Designing a minibinder against actin-related protein 2/3 complex subunit 5

The target is actin-related protein 2/3 complex subunit 5 from Triparma, or possibly one domain of it.

Target sequence: MSSEEEISAAVNARKGKVAGMLSGDKTSALRVALTDPPVTSKNPDTKAINCNTVGDVITAVGESDIDSVIEKLEMAECDILMKYIYKLLGDTSHSDKSGVMLKWHAKLLKKTGMGSIVRSMTDRKTV

Starting binder sequence: SRRLVEEQVVPADEENRRFLSALLGKEPTDKEQRLREGDNELVARPFERDGKPYYEVRAFRND

In silico complex, binder last:
């Protein structure tokens, strides 16, 4: 179990790394953003940083590239991404980006099916 | 034809209510609710056991 300080440090380091990758390979940026999600953190601000990092990547991906990015993800990464999409959709501070989130949701669901949603509800790993 | 892909019973706690609410676009009711997106369907049925609330969630694919 990582301490809260270690989780926060990892989340902030990941944010910085992802920000540097956004001008390049966005698939790799997304995979980094989905790595080691702060599911054990007790600090909602720490969780929000990583959620916003994921949001930054998915809004940076052009609509024509979404299918190609999703195709390259492992199913475990898709399940993590699904959790983030639902968190972002439920967050009123991101309401202006709902259209982008809904596009990702529909395309991701084609790959994962509703099984991803059931798995996300049962594993209790809250992003 | 309609094929069951995943089935679980989960507690109807705040986390799962929020998740289901985001999926449905509204607060879950006390009745069975269905969401269909393309070939995929989710069915969520609220129920109680020993006075505690749960959701029975089933995922289907129509192929």
């Amino acid at each position: 179990m990582s301490s809260e300080e270690e989780i926060s440090a990892a989340v902030n380091a990941r944010k910085g790394k992802v920000a540097g990758m956004l001008s390049g390979d966005k698939t790799s940026a997304l995979r980094v953003a989905l790595t080691d999600p702060p599911v054990t953190s007790k600090n909602p601000d720490t969780k929000a940083i990583n959620c916003n990092t994921v949001g930054d990547v998915i809004t940076a991906v052009g609509e024509s590239d979404i299918d190609s990015v999703i195709e390259k993800l492992e199913m475990a990464e898709c399940d993590i991404l699904m959790k983030y999409i639902y968190k972002l959709l439920g967050d009123t501070s991101h309401s202006d980006k709902s259209g982008v989130m809904l596009k990702w949701h529909a395309k991701l669901l084609k790959k994962t099916g509703m099984g991803s949603i059931v798995r996300s509800m049962t594993d209790r790993k809250t992003v | 034809s309609r094929r069951l892909v995943e089935e679980q019973v989960v507690p109807a706690d705040e986390e799962n209510r929020r998740f289901l609410s985001a999926l449905l676009g509204k607060e879950p009711t006390d009745k069975e609710q269905r969401l269909r997106e393309g070939d995929n369907e989710l069915v969520a049925r609220p129920f109680e056991r020993d006075g505690k609330p749960y959701y029975e969630v089933r995922a289907f694919r129509n192929d």

All structures and changes in binding described here come from prediction, not measurement.

Trial 1 makes the swap L42N in the binder's third strand. The starting design, our first parent, has no reliable pose on the target, so its contacts are unknown. The swap is predicted to reduce binding and is dropped. The variant cannot be placed either, so contacts offer no explanation, though losing a hydrophobic side chain may matter.

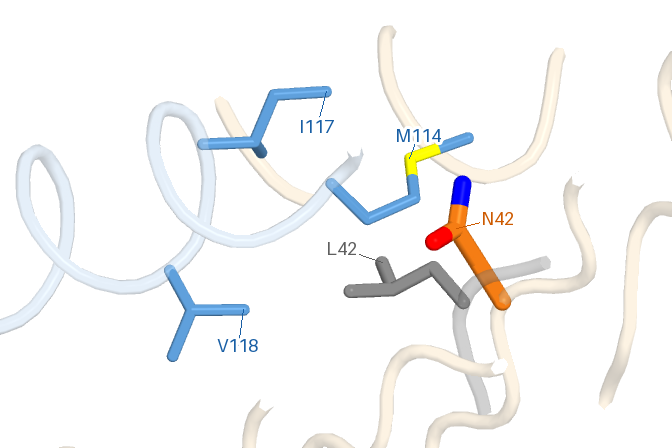
L42N near target M114, I117 and V118, with the old side chain in gray, the new one in orange and target residues in blue. Dashes in these pictures mark polar contacts in a single prediction; the description keeps to bonds found in a majority of the models.

Trial 2 pairs A22S in the binder's helix with A59R in its fourth strand, replacing two alanines with no known partners. The expectation is that the pair weakens binding, so the parent stays. The pose remains uncertain, and neither swap can be singled out.

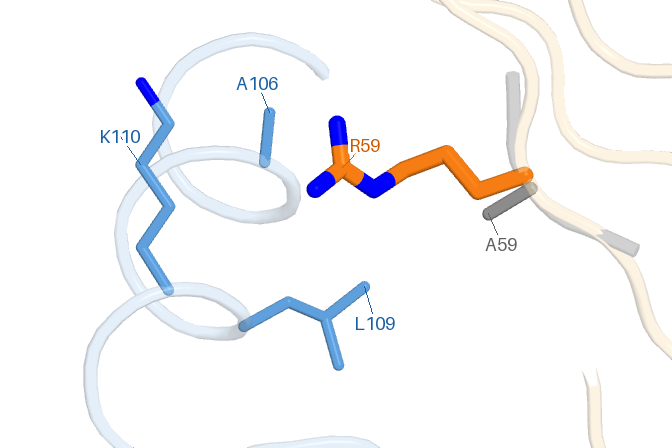
A59R near target A106, L109 and K110, with the old binder laid onto the new pose.

Trial 3 combines N16E in the binder's helix with L35F in its second strand, again with no contacts to go on. In the parent, these swaps seem inconsequential for predicted binding, and neither is kept. Adding a charge and an aromatic ring leaves the pose unresolved.

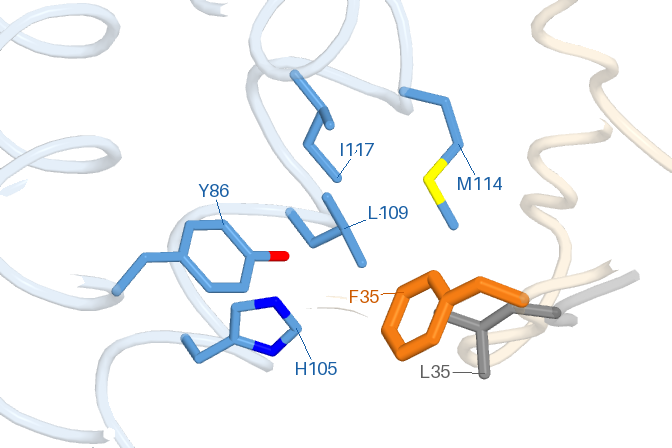
L35F near target Y86, H105, L109, M114 and I117.

Trial 4 revisits two of the binder's unplaced strand positions with L42K and A59Y. The predicted call is reduced binding, and both are discarded. No dependable pose emerges. Both polar replacements for L42 have now appeared in poorer designs, hinting at a hydrophobic preference, although A59Y could be responsible here.

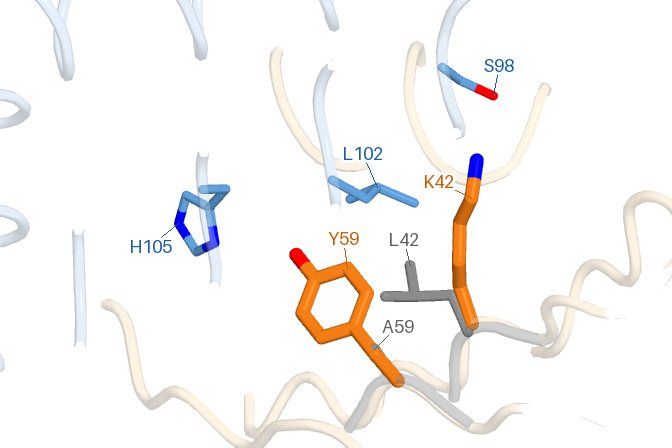
A59Y and L42K near target S98, L102 and H105, with the old binder laid onto the new pose.

Trial 5 makes E6D in the binder's first strand and D13T in a loop, where neither old residue has an assignable partner. Together they are expected to weaken binding, and the parent stands. One swap shortens an acidic side chain and the other removes a charge, but without a trustworthy pose the cause stays open.

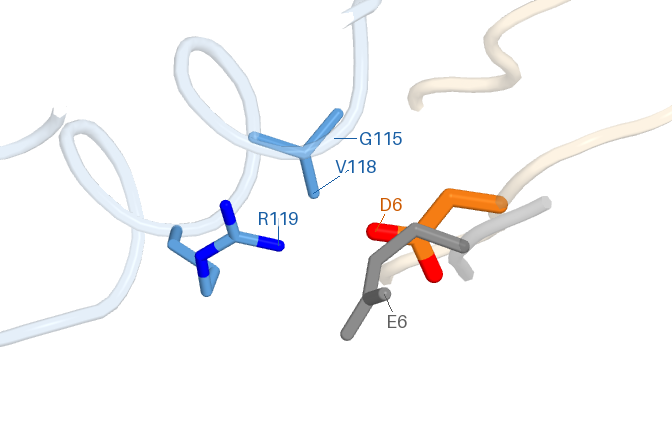
E6D near target G115, V118 and R119.

Trial 6 tries L23W, enlarging a leucine of the binder's helix whose contacts are unknown. The swap appears to make little difference to modelled binding and is not carried forward. It does yield a defined pose, with W23 against target M82, Y86 and I117. A plausible hydrophobic contact, then, need not mean a better design.

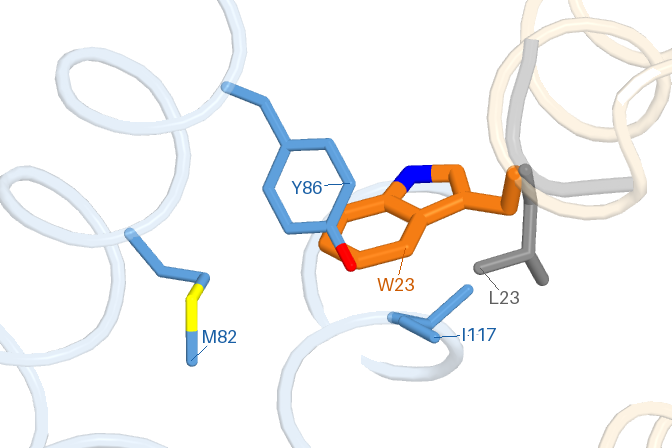
L23W near target M82, Y86 and I117, with the old binder laid onto the new pose.

Trial 7 puts positive charges into the first and second strands of the still unplaced parent, with E6R and L35K. The pair is predicted to reduce binding and is set aside. There are no reliable contacts to interpret, and either the charge reversal or the lost leucine could be at fault.

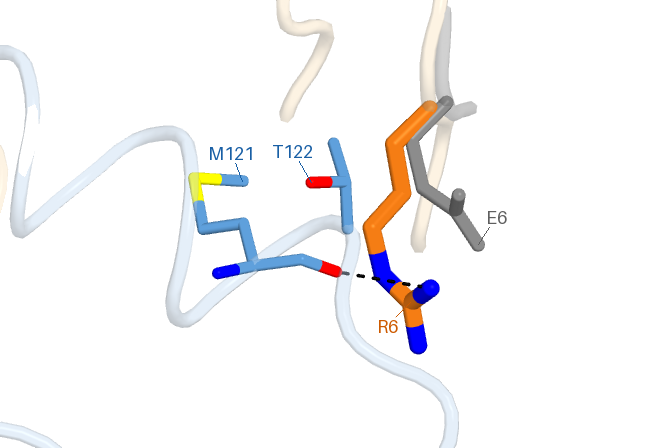
E6R near target M121 and T122, with the old binder laid onto the new pose.

Trial 8 makes A22L alone, at a binder helix position with no established contacts. The expectation is that it strengthens binding, and this design becomes the parent. The binder now has a defined pose, with L22 resting on target Y86 and G90. Leucine probably reaches a surface that alanine cannot, helped by the room a glycine leaves on the target helix.

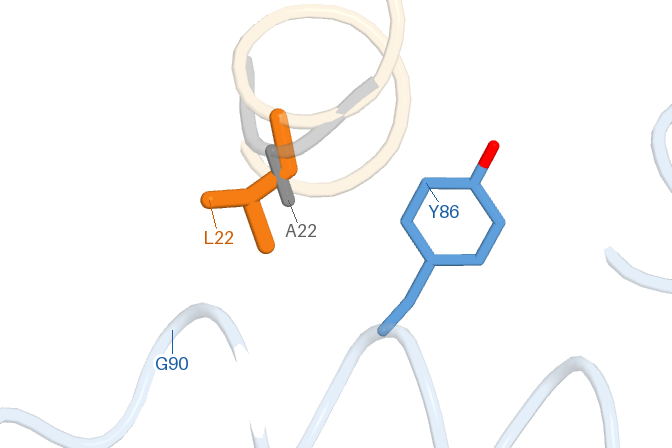
A22L near target Y86 and G90.

Trial 9 combines E6H and D13E. In the parent, E6 lies against target G115 and V118 and forms a salt bridge with R119, while binder D13 pairs with target R124. The swaps look strongly unfavorable to predicted binding and are rejected. The pose becomes uncertain again, and disturbing either salt bridge might explain that.

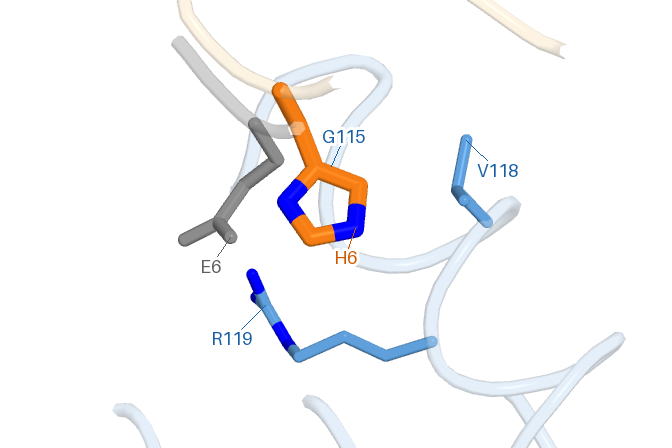
E6H near target G115, V118 and R119.

Trial 10 makes E6H by itself, changing the partner of target R119 while keeping binder D13. The predicted call is a large reduction in binding, so E6 stays. The pose is lost here too, showing that this swap is sufficient without D13E. Histidine is mostly uncharged and presumably cannot replace the salt bridge. The earlier designs carrying E6D and E6R fit a need for both reach and negative charge, though each had a second swap.

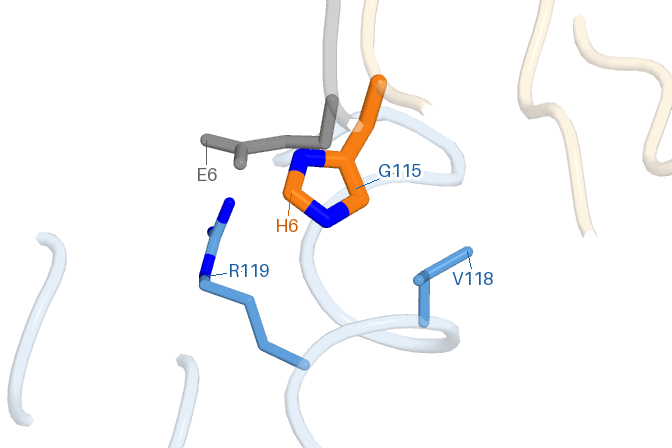
E6H near target G115, V118 and R119.

Trial 11 makes F19Y in the binder's helix, where phenylalanine touches target Y86, I117, S120 and M121. The swap is expected to strengthen binding greatly, and it joins the parent. Y19 still meets target Y86, S120 and M121, while binder L23 picks up the contact with I117. The added hydroxyl may help seat the ring on a partly polar surface, but no new hydrogen bond appears, and the contacts do not explain the size of the gain.

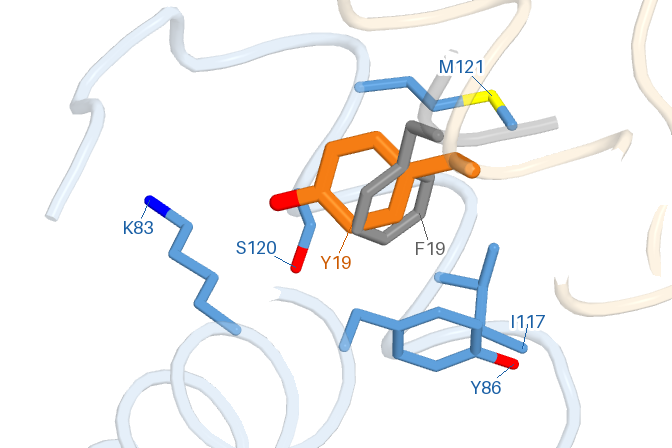
F19Y near target K83, Y86, I117, S120 and M121.

Trial 12 pairs N16R with E37V. Binder N16, in the helix, touches target M121, and binder E37, in the second strand, leans on target L109. In this parent the pair seems highly unfavorable to computed binding, and it is dropped. The variant has no reliable pose, so the damage cannot be traced to either swap.

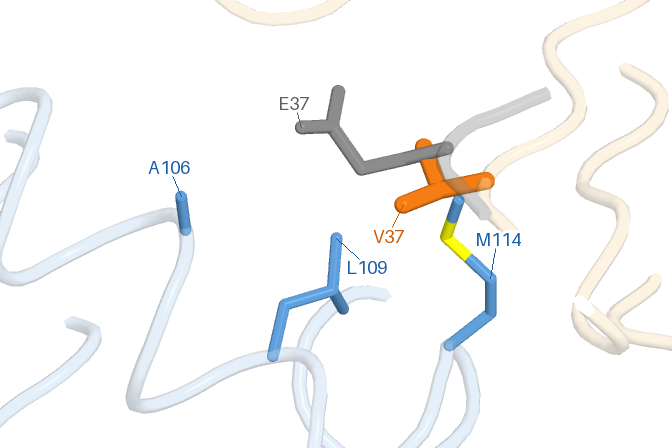
E37V near target A106, L109 and M114.

Trial 13 combines L23I and N40E. Binder L23 sits against target Y86, M114 and I117. Binder N40, in the third strand, hydrogen bonds to the backbone of target L109 and touches G113. The pair is predicted to enhance binding greatly, and both swaps are carried forward.

The pose shifts. I23 now meets target H105 and I117, while E40 lies over target G113 and M114 and hydrogen bonds to the M114 backbone. Binder Q8 trades its contact with target V118 for a hydrogen bond to T122, binder E15 moves from target T126 to G90, and binder N16 gains a hydrogen bond to target Y86. Branched isoleucine may fit this surface better, and a carboxylate suits the exposed backbone amides at the start of a helix, but the credit cannot be divided.

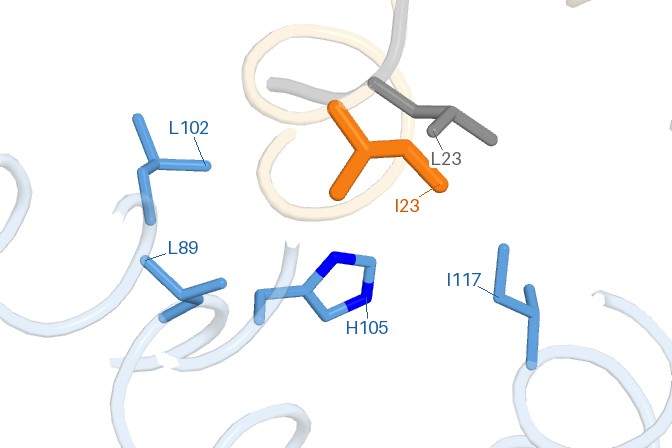
L23I near target L89, L102, H105 and I117, with the old binder laid onto the new pose.

Trial 14 makes E7Y and I23W. Binder E7, in the first strand, only grazes target V118, whereas I23 is seated against target H105 and I117. The expectation is much weaker binding, and the parent is retained. The binder can no longer be placed with confidence. Tryptophan was tolerated at position 23 in the starting design, so any crowding would be particular to the newer interface, and E7Y may also contribute.

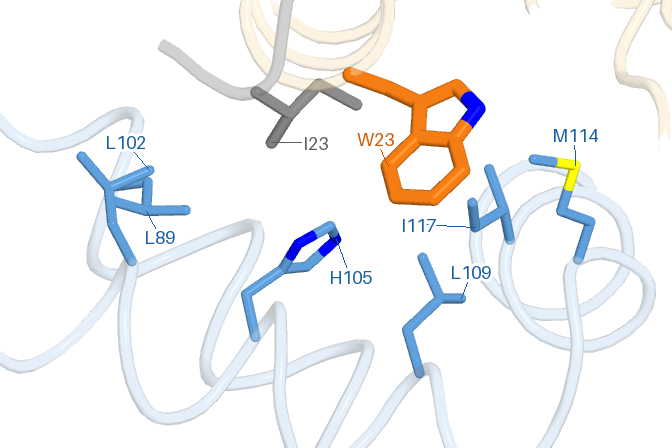
I23W near target L89, L102, H105, L109, M114 and I117.

Trial 15 changes the binder's helix with E15Q and L22D. E15 touches target G90, and L22, in the shifted pose, rests on target L89 and L102. The swaps seem inconsequential for predicted binding and are not adopted. Q15 lies against target Y86 and G90 and hydrogen bonds to the Y86 backbone, while D22 keeps only L102. Binder V57 gains target V118, but binder R18 loses its hydrogen bonds to target S98 and the L89 backbone. Gains and losses may cancel, or leucine may matter less in this pose than when it was introduced.

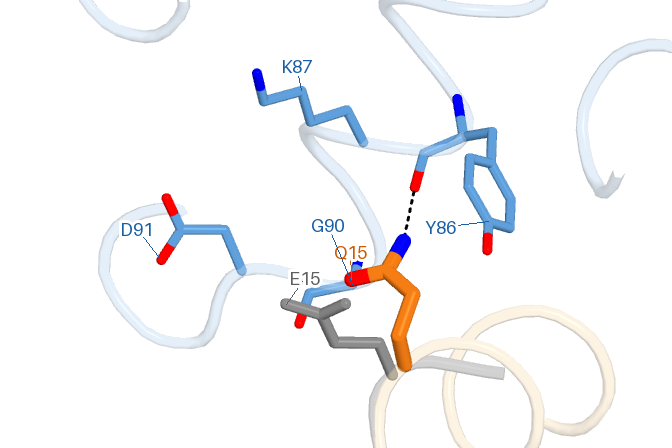
E15Q near target Y86, K87, G90 and D91.

Trial 16 combines N16R and E32D. Binder N16 hydrogen bonds to target Y86 and touches M121, while E32, in a binder loop, has no lasting contact with the target. The predicted call is enhanced binding, and both swaps are kept. R16 stretches along target Y86 and M121 and hydrogen bonds to the backbones of M121 and T122, whereas D32 still has no steady partner. Binder E15 now touches and hydrogen bonds to target Y86, binder V57 gains target V118, and binder R18 loses its bond to target S98.

Arginine is chemically suited to this site, since its long stem can cover hydrophobic side chains while its tip reaches backbone carbonyls. It was never tried alone, however. Its very different showing in trial 12 could reflect E37V or the earlier pose.

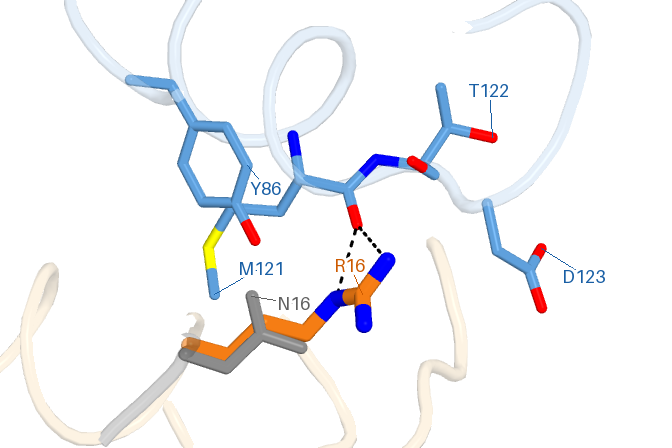
N16R near target Y86, M121, T122 and D123.

The design from trial 16 is the best overall. It carries N16R, F19Y, A22L, L23I, E32D and N40E, has a confidently modelled interface, and is predicted to bind far better than the start.

Final binder sequence: SRRLVEEQVVPADEERRRYLSLILGKEPTDKDQRLREGDEELVARPFERDGKPYYEVRAFRND

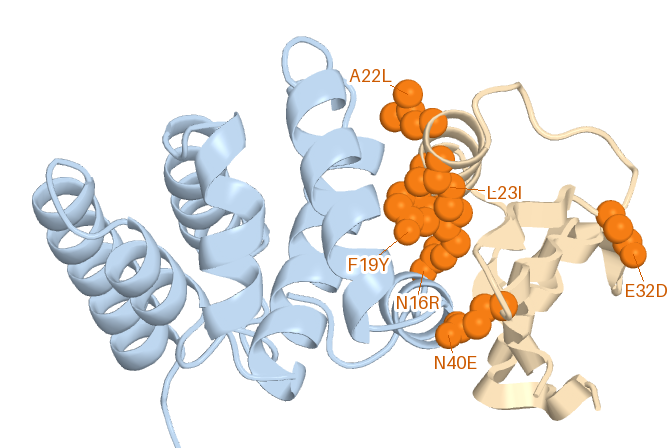
The whole final complex, with the target in pale blue, the binder in pale orange and the side chains that differ from the start as orange spheres.

The predictions favor a binder whose helix covers the target surface formed by Y86, L89, L102, H105, I117 and M121. Tyrosine at binder position 19 has the clearest support, and in the final pose it spans much of this patch and hydrogen bonds to target H105. Beside it, medium-sized hydrophobic residues suit positions 22 and 23, although 22 tolerates aspartate when paired with E15Q. The binder's strands extend the hydrophobic cover, with L35 and A59 on target M114, L42 on target I117, and V57 on target V118 and M121.

Around this core, the predictions favor long polar side chains. Glutamate at binder position 6 is worth preserving for its salt bridge to target R119. Glutamate at 40 and arginine at 16 both reach the target's backbone, though their support comes only from paired swaps. The clearest things to avoid are histidine in place of E6 and asparagine in place of L42. With less certainty, the predictions also argue against other replacements tried at those two positions, large residues at 59, valine at 37, and tryptophan at 23 once the helix is seated.